# Reading a nanobody interface on a PadR family transcriptional regulator, one mutant at a time

The surface covered here is a mixed patch of a PadR family transcriptional regulator from Pseudomonadota: helix faces, a tyrosine-bearing loop, and a strand-and-loop region rich in arginine. The binder is a nanobody that reaches it with all three CDRs. Everything below, structures and binding effects alike, was computed; none of these proteins was made or tested.

Target sequence: MKMSQSGLLVLKVFLEHASAPIYGYTLMQAAGISSGTLYPLLARFEAEGLLTSAWETSDPAKAGRPRRRLYRMTAHGTRVATEVLSQLRGGVLV

Starting nanobody: DVQLVESGGGLVQAGGSLGLSCAASGTIKRALEMGWYRQAPGKQREMVATSYLAGGTSYADSAKGRFTISRDNAKNTVYLQMNSLKPEDTAVYYCNYVLVVGLFSLRDYWGQGTQVTVSS

Backbone model:
């Protein structure tokens, strides 16, 4: 599977945090990429079934923060990401 | 259930420093966010600093360059180092943990608050 360096960094962040939901802002900081690079990747990953997303379902007034879009890795995404990254972590196979 | 235990508040002269800490106890789960909010008399509660599970931080403009947030995920503890304190920083400081309670559902937990008073 072809994957850009930015795409690999994003998938790695999701794997390191064990299917926890993650905000776009957090992904930008953790992966070291801009919003202009991140959001097309997230849209593609969601279209490919690697991620799902939704607005958080909390009371923004009680929390004192604006509502944010959360992203989760799917079971399919976990398998794909694990497979791709294991090829890199286990040494260069190609 | 999560209970939050805060420490470090007090009285300090302008230009001084204080360190705050807040630890979760009880049924502990890794928090999506750990952070600090403050409320001065007659004002709305405002975010001061937030530390995210995947890394990264956010600071209010009033805190940037003076305050540093850090977290220890293993201990479910968040810290706020406050330097170069000003009288404007006088407020009740609350720690906040944001936990995942459903697929896309979050729940906020708050400490009881600790008073920080900065004298001129």
């Amino acid at each position: 599977m072809k994957m850009s360096q930015s795409g690999l960094l994003v998938l790695k962040v999701f794997l390191e945090h064990a299917s926890a939901p993650i905000y776009g802002y957090t992904l930008m900081q953790a992966a070291g990429i801009s919003s202009g690079t991140l959001y097309p990747l997230l849209a593609r990953f969601e279209a490919e079934g690697l991620l799902t997303s939704a607005w958080e379902t909390s009371d923004p007034a009680k929390a004192g923060r604006p509502r944010r879009r959360l992203y989760r890795m799917t079971a399919h995404g976990t398998r794909v990401a694990t497979e791709v990254l294991s090829q890199l972590r286990g040494g260069v196979l190609v | 259930d999560v209970q939050l235990v805060e420490s470090g508040g007090g009285l300090v002269q302008a230009g001084g420093s204080l360190g705050l800490s807040c630890a979760a106890s009880g049924t502990i789960k890794r928090a999506l966010e750990m952070g600090w909010y403050r409320q001065a008399p007659g004002k709305q509660r405002e975010m001061v600093a937030t530390s995210y599970l995947a890394g990264g931080t956010s600071y209010a403009d009033s805190a940037k360059g003076r305050f540093t947030i850090s977290r220890d995920n293993a201990k479910n503890t968040v810290y706020l180092q406050m330097n170069s304190l000003k009288p404007e920083d006088t407020a009740v400081y609350y720690c906040n943990y944001v936990l995942v309670v459903g697929l896309f559902s979050l729940r906020d937990y708050w400490g009881q608050g600790t008073q920080v008073t900065v004298s001129s």

Numbering runs sequentially along each chain as shown, not by an antibody scheme. In the starting model, CDR1 and CDR2 lay over the target's Tyr23, Tyr25 and His17, while CDR3 ran along Thr52 to Thr57, Leu70 and Arg72. Two binder acids, Glu33 and Asp108, formed salt bridges with target Arg68 and Arg65. This design was the first "current lead".

## 1. Threonine 57 to valine, phenylalanine 104 to leucine

This mutant changed CDR2 and CDR3 together, and its predicted binding was far weaker, so the starting design remained the current lead. Thr57 had used its backbone to hydrogen-bond target Tyr25 and Gln29. Phe104 had packed on Thr52, Ser53, Ala54, Leu70 and Arg72, with backbone hydrogen bonds to Thr57. The mutant could not be placed reliably, so its new contacts are unknown. Leucine lacks the aromatic ring and may have filled the Phe104 site poorly, but the pair was not separated.

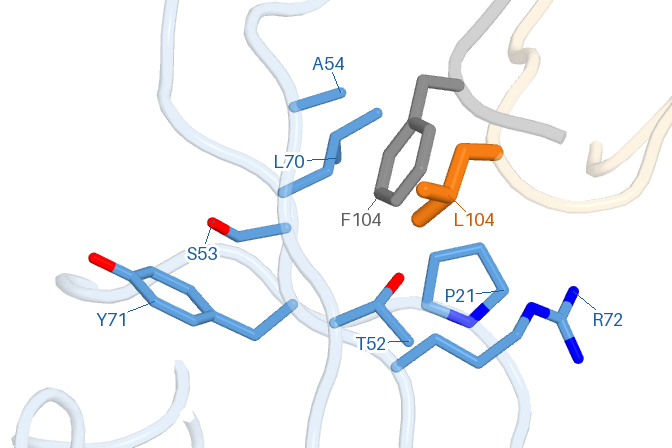
Phenylalanine 104 to leucine, with the old side chain in gray, the new one in orange and target residues including Thr52, Ala54, Leu70 and Arg72 in blue. Throughout, dashed lines are the polar contacts of just the one model drawn; the text goes by what most predictions agree on, which may be fewer bonds.

## 2. Leucine 106 to phenylalanine, aspartate 108 to proline

Both substitutions fell in CDR3, and together they were computed to be strongly unfavorable; the current lead was kept. Leu106 had packed on target Glu56 and Leu70, and Asp108 had formed a salt bridge with Arg65. No dependable position emerged for the mutant. Proline carries no charge and could not have kept that salt bridge, which probably contributed.

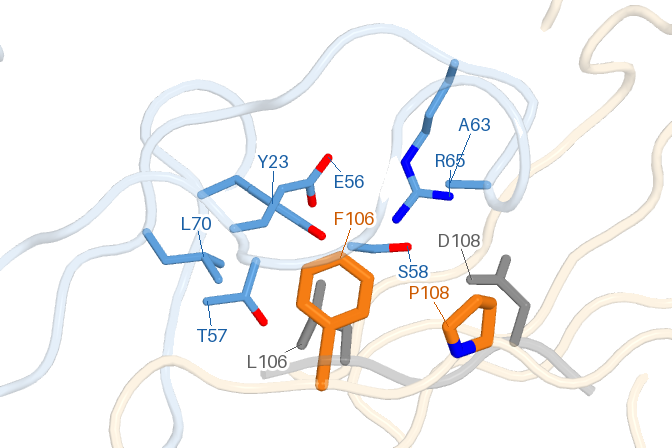
Leucine 106 to phenylalanine and aspartate 108 to proline, near target Glu56, Arg65 and Leu70.

## 3. Leucine 32 to isoleucine, leucine 106 to histidine

This mutant paired a CDR1 substitution with one in CDR3, and the calculation strongly disfavored it, leaving the current lead in place. Leu32 had packed on target Pro21 and Tyr23, and Leu106 on Glu56 and Leu70. The model offered no trustworthy new contacts. Isoleucine is much like leucine, whereas histidine is more polar and may have suited Leu70 less well.

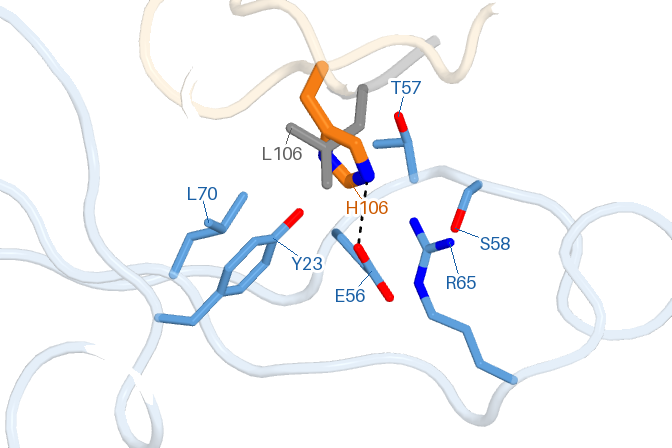
Leucine 106 to histidine, near target Glu56, Thr57 and Leu70.

## 4. Leucine 53 to valine, phenylalanine 104 to proline

With one substitution in CDR2 and one in CDR3, this mutant had a far lower predicted affinity, and the current lead did not change. Leu53 had made only light contact with target His17 and Ala20. Phe104 had been far busier, packing across Thr52, Ser53, Ala54, Leu70 and Arg72 and pairing its backbone with Thr57. Proline has neither an aromatic ring nor a backbone NH, so it may have cost both kinds of contact. The mutant's own placement was unreliable.

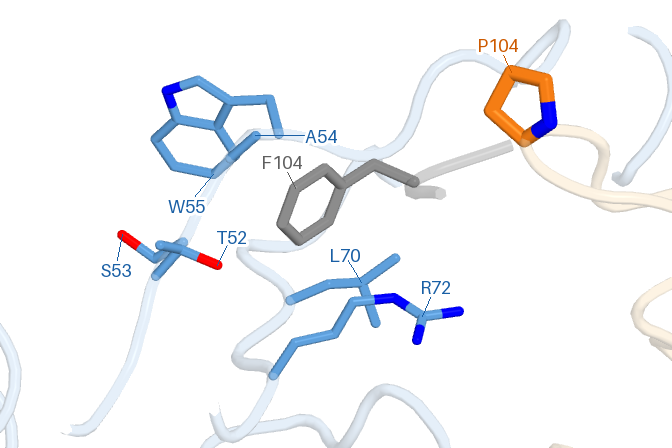
Phenylalanine 104 to proline, laid onto the earlier design's pose, near target Thr52, Ala54, Leu70 and Arg72.

## 5. Leucine 32 to threonine, leucine 103 to isoleucine

Together, these CDR1 and CDR3 substitutions were computed to be highly unfavorable, so the current lead stood. Leu32 had packed on target Pro21 and Tyr23; Leu103 had hydrogen-bonded Arg72 through its backbone. Threonine is smaller and more polar than leucine, which may have weakened the packing. With no reliable pose, the part played by isoleucine 103 stayed unclear.

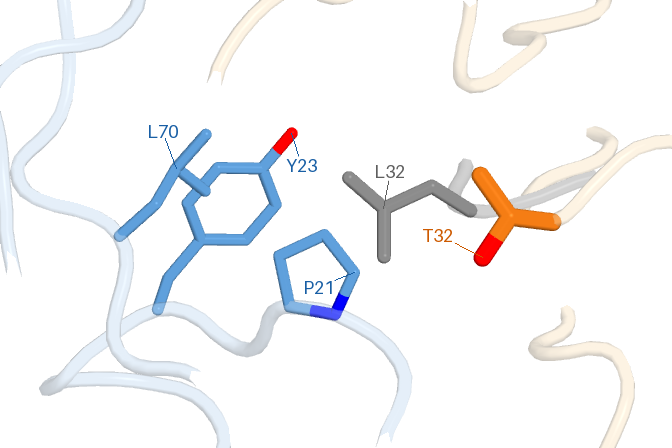
Leucine 32 to threonine, near target Pro21 and Tyr23.

## 6. Glycine 56 to lysine, leucine 103 to aspartate

The mutant joined a CDR2 substitution to one in CDR3, and predicted binding was far weaker than for the current lead, which was retained. Gly56 had only brushed target Gln29, while the backbone of Leu103 had hydrogen-bonded Arg72. An acid near an arginine might be expected to help, so charge does not explain this result, and the mutant had no confident placement to consult.

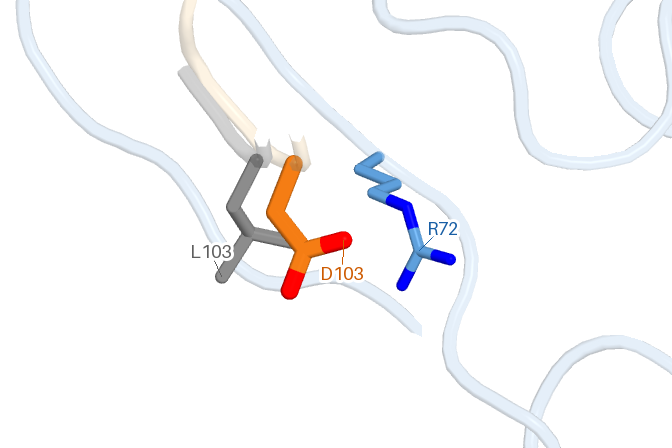
Leucine 103 to aspartate, near target Arg72.

## 7. Glutamate 33 to lysine, tyrosine 52 to tryptophan

This CDR1 and CDR2 pair was strongly disfavored by the calculation; the current lead carried on unchanged. Glu33 had hydrogen-bonded and packed against target Tyr23 and formed a salt bridge with Arg68. Tyr52 had packed on Tyr23 and Tyr25. Lysine would have put a positive charge where Arg68 already supplied one, a likely source of repulsion, though the new interface was not resolved.

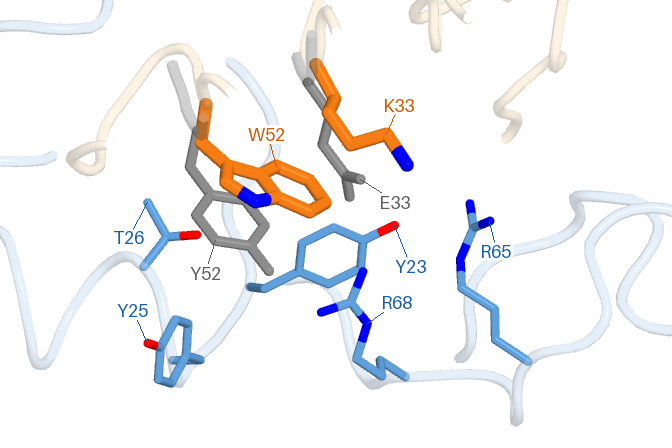
Tyrosine 52 to tryptophan and glutamate 33 to lysine, near target Tyr23, Tyr25 and Arg68.

## 8. Glutamate 33 to methionine, glycine 102 to arginine

Here a CDR1 substitution was combined with one in CDR3, and the predicted affinity was much lower, so the current lead held. Methionine could not have reproduced Glu33's salt bridge with target Arg68. Gly102 had touched Arg72 only lightly, and arginine there would have added bulk and a like charge, a plausible problem. The mutant's contacts could not be read with confidence, so neither substitution can be singled out.

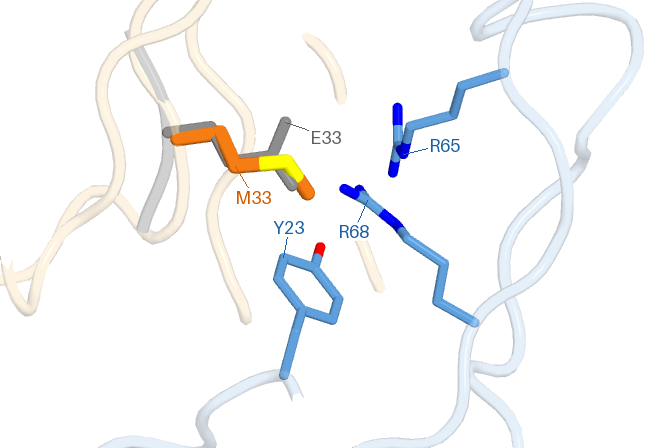
Glutamate 33 to methionine, laid onto the earlier design's pose, near target Tyr23, Arg65 and Arg68.

## 9. Glycine 102 to asparagine, leucine 106 to aspartate

Both substitutions were in CDR3, and the mutant was computed to be strongly unfavorable; the current lead was not replaced. Gly102 had sat lightly against target Arg72, and Leu106 had packed on Glu56 and Leu70. Aspartate would have brought a negative charge beside Glu56 and given up leucine's greasy surface, which fits the loss. No new contacts could be trusted.

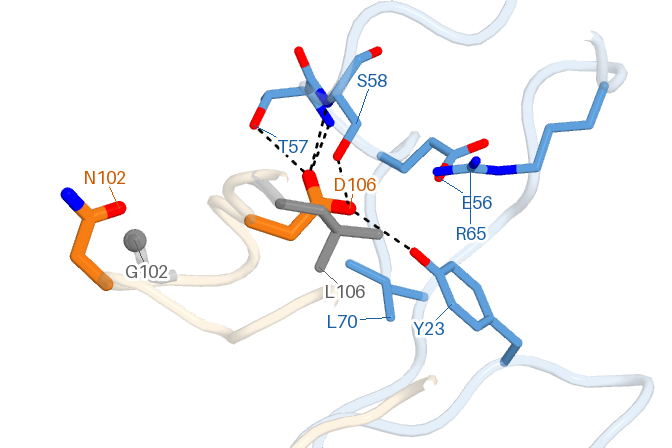
Leucine 106 to aspartate and glycine 102 to asparagine, near target Glu56, Arg65 and Leu70.

## 10. Glycine 102 to alanine, leucine 103 to valine

For this pair of neighboring CDR3 substitutions, predicted binding was far weaker, and the current lead remained. Both changes were small. Gly102 had made slight contact with target Arg72, and Leu103 had reached the same arginine through a backbone hydrogen bond, which a new side chain does not directly remove. The contacts therefore do not explain so large a drop, and the mutant's pose was too uncertain to help.

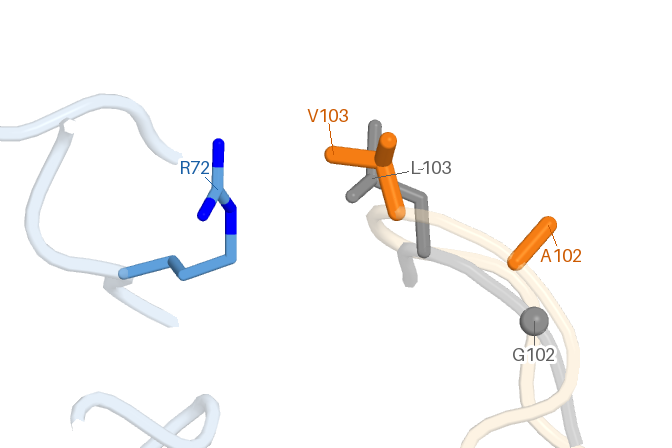
Leucine 103 to valine and glycine 102 to alanine, near target Arg72.

## 11. Alanine 54 to glycine, glycine 102 to leucine

One substitution lay in CDR2 and the other in CDR3, and the calculation disfavored the mutant by a wide margin, so the current lead was kept. Ala54 had packed on target His17, Ile22 and Thr26, whereas Gly102 had barely met Arg72. Glycine has no side chain to offer that pocket, a possible cost, but leucine 102 was an equally open suspect. The mutant could not be docked convincingly.

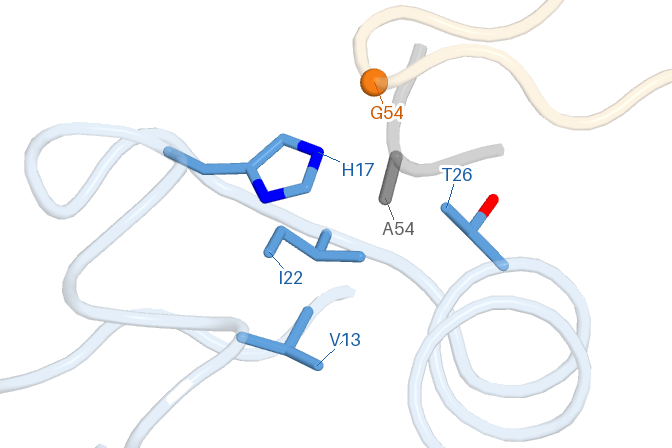
Alanine 54 to glycine, near target His17, Ile22 and Thr26.

## 12. Serine 105 to arginine, leucine 106 to asparagine

This mutant altered adjacent CDR3 residues, and its predicted affinity was far lower; the current lead was untouched. Ser105 had hydrogen-bonded target Thr57, and Leu106 had packed on Glu56 and Leu70. Asparagine is polar and a poorer match for Leu70, while arginine is much larger than serine. Either could have contributed, and no firm new contacts were available.

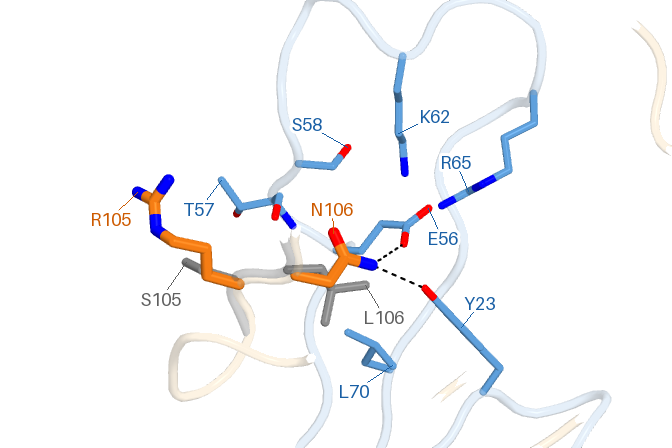
Leucine 106 to asparagine and serine 105 to arginine, near target Glu56, Thr57 and Leu70.

## 13. Glycine 56 to threonine, phenylalanine 104 to leucine

Leucine 104 returned here with a different CDR2 partner, and the pair was computed to be strongly unfavorable, so the current lead continued. Gly56 had only grazed target Gln29. Phe104 had covered Thr52, Ser53, Ala54, Leu70 and Arg72. Loss of the aromatic ring was again a reasonable suspect, although leucine 104 was still not tested alone and the pose was unreliable.

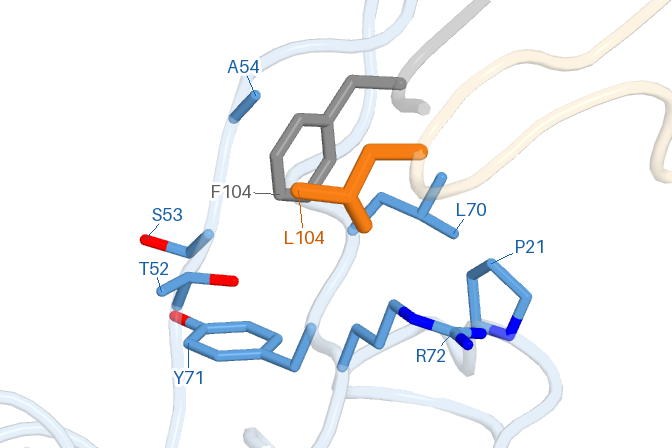
Phenylalanine 104 to leucine, near target Thr52, Ala54, Leu70 and Arg72.

## 14. Leucine 103 to valine, serine 105 to arginine

Two CDR3 substitutions seen earlier with other partners were combined, and predicted binding was far weaker than the current lead's, which stayed in place. Leu103 had hydrogen-bonded target Arg72 through its backbone, and Ser105 had hydrogen-bonded Thr57. Arginine's size and charge may have fitted badly where a small serine had been. The model did not settle on new contacts.

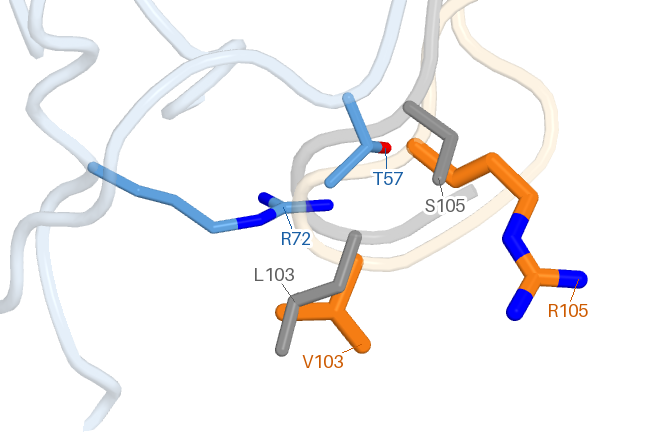
Leucine 103 to valine and serine 105 to arginine, near target Thr57 and Arg72.

## 15. Glutamate 33 to glutamine, phenylalanine 104 to threonine

This CDR1 and CDR3 combination was heavily disfavored by the calculation, and the current lead was preserved. Glutamine lacks the charge behind Glu33's salt bridge with target Arg68. Threonine is smaller than phenylalanine, polar and not aromatic, so it probably covered Ala54 and Leu70 less well. The mutant's placement was not dependable, and the two effects cannot be divided.

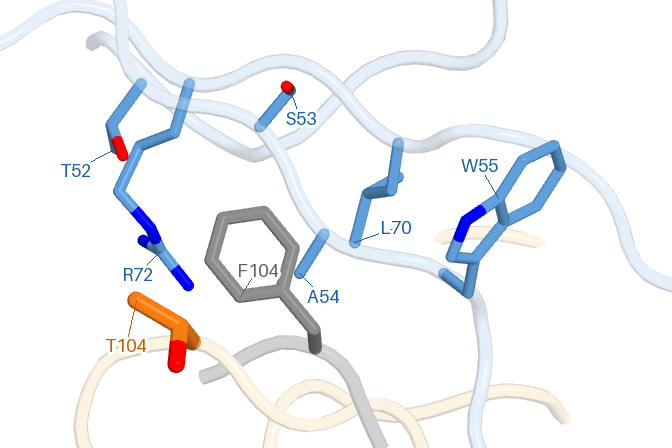
Phenylalanine 104 to threonine, near target Thr52, Ala54, Leu70 and Arg72.

## 16. Alanine 54 to aspartate, phenylalanine 104 to glutamate

Acidic residues entered CDR2 and CDR3 together, and the mutant's predicted affinity was far lower, so the current lead survived. Ala54 had packed on target His17, Ile22 and Thr26, and Phe104 on a patch including Ala54 and Leu70. Burying charge against such largely nonpolar neighbors is usually costly, which may be the reason. No believable new pose was obtained.

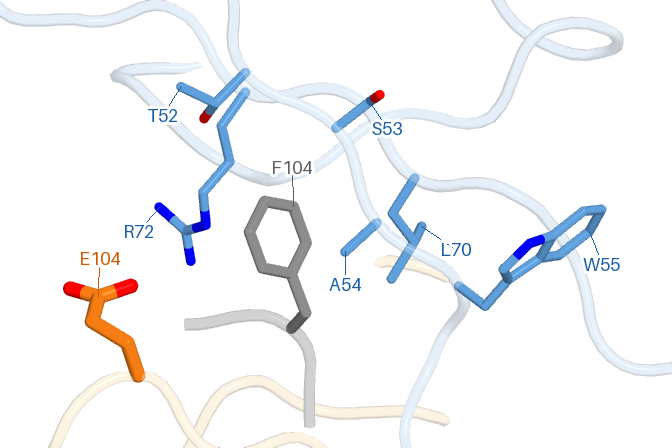
Phenylalanine 104 to glutamate, laid onto the earlier design's pose, near target Thr52, Ala54, Leu70 and Arg72.

## 17. Glutamate 33 to glycine, tyrosine 52 to valine

This mutant trimmed a CDR1 and a CDR2 side chain, and its predicted binding was stronger, making it the new current lead. Glu33's salt bridge with target Arg68 and its contacts with Tyr23 disappeared, and glycine 33 made no steady contact. Valine 52 still packed on Tyr23 and Tyr25, and also on Thr26. Elsewhere, binder Tyr37 packed on Gly64, Leu106 gained a backbone-to-backbone hydrogen bond with Thr57, and the side chain of Trp110 traded packing on Ala63 for a hydrogen bond to the backbone of Lys62. Smaller side chains may have allowed a better overall fit, but the two substitutions were not tested apart.

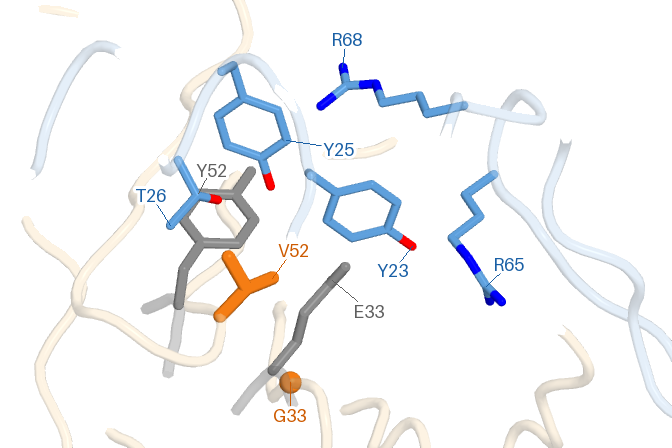
Tyrosine 52 to valine and glutamate 33 to glycine, near target Tyr23, Tyr25, Thr26 and Arg68.

## 18. Threonine 57 to leucine, valine 100 to isoleucine

Built on glycine 33 and valine 52, this CDR2 and CDR3 pair was computed to be highly favorable, and it became the current lead. Leucine 57 kept the backbone hydrogen bond to target Gln29, and isoleucine 100 still packed on Pro21. Both new side chains were larger and greasier than the ones they replaced, which may have helped. Because the listed contacts were the same before and after, they do not explain the size of the gain.

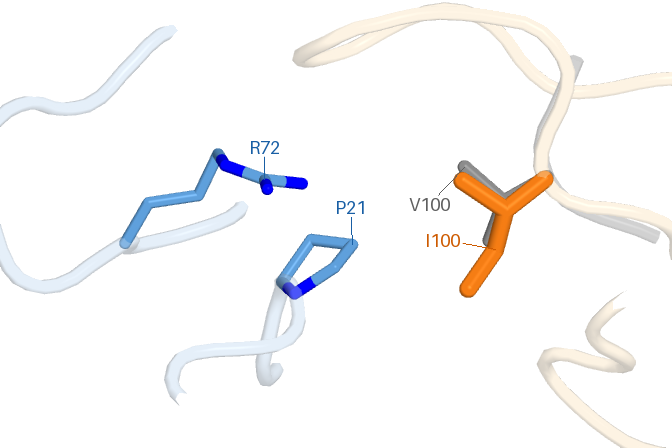
Valine 100 to isoleucine, near target Pro21 and Arg72.

## The best design

The overall best was this last mutant, with glycine 33, valine 52, leucine 57 and isoleucine 100. Its predicted affinity was far higher than the starting design's, and its modelled interface was moderately confident.

Final nanobody: DVQLVESGGGLVQAGGSLGLSCAASGTIKRALGMGWYRQAPGKQREMVATSVLAGGLSYADSAKGRFTISRDNAKNTVYLQMNSLKPEDTAVYYCNYVLIVGLFSLRDYWGQGTQVTVSS

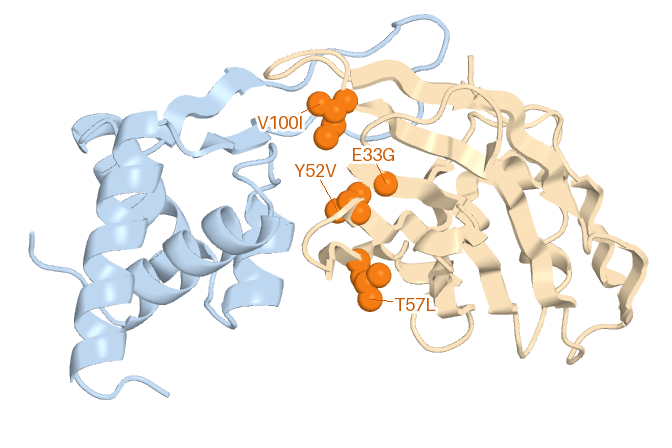
The whole final complex, with the target in pale blue, the binder in pale orange and the side chains that differ from the start as orange spheres.

## What this target wants from a binder

The predictions favor a CDR3 that lies along the target's Thr52 to Thr57 stretch, Leu70 and Arg72. Phenylalanine 104 is its center: leucine, proline, threonine and glutamate all appeared in much weaker mutants, always with a partner, so keeping the large aromatic is the safer choice. Leucine 106 suits Glu56 and Leu70; phenylalanine, histidine, aspartate and asparagine there all fared badly, again in pairs. An acid at 108 can pair with Arg65, and a small serine at 105 is preferable to arginine. Glycine 102 and leucine 103 are best left alone, though the contacts do not say why.

Around Tyr23 and Tyr25, the predictions favor small side chains: glycine 33 with valine 52. Glu33's salt bridge was evidently dispensable in that pairing, yet lysine, methionine and glutamine at 33 all came in failed pairs, so simply removing the acid is not a recipe. Next to Arg68, a positive charge looks especially unwise.

Near Gln29 and Pro21, leucine 57 and isoleucine 100 are favored as a pair. Valine 57 failed only beside leucine 104, so it remains unjudged. Leucine 32 and alanine 54 are sensible to keep for their packing, with polar or charged replacements the ones to avoid, while the evidence on positions 53 and 56 is too entangled to support a rule.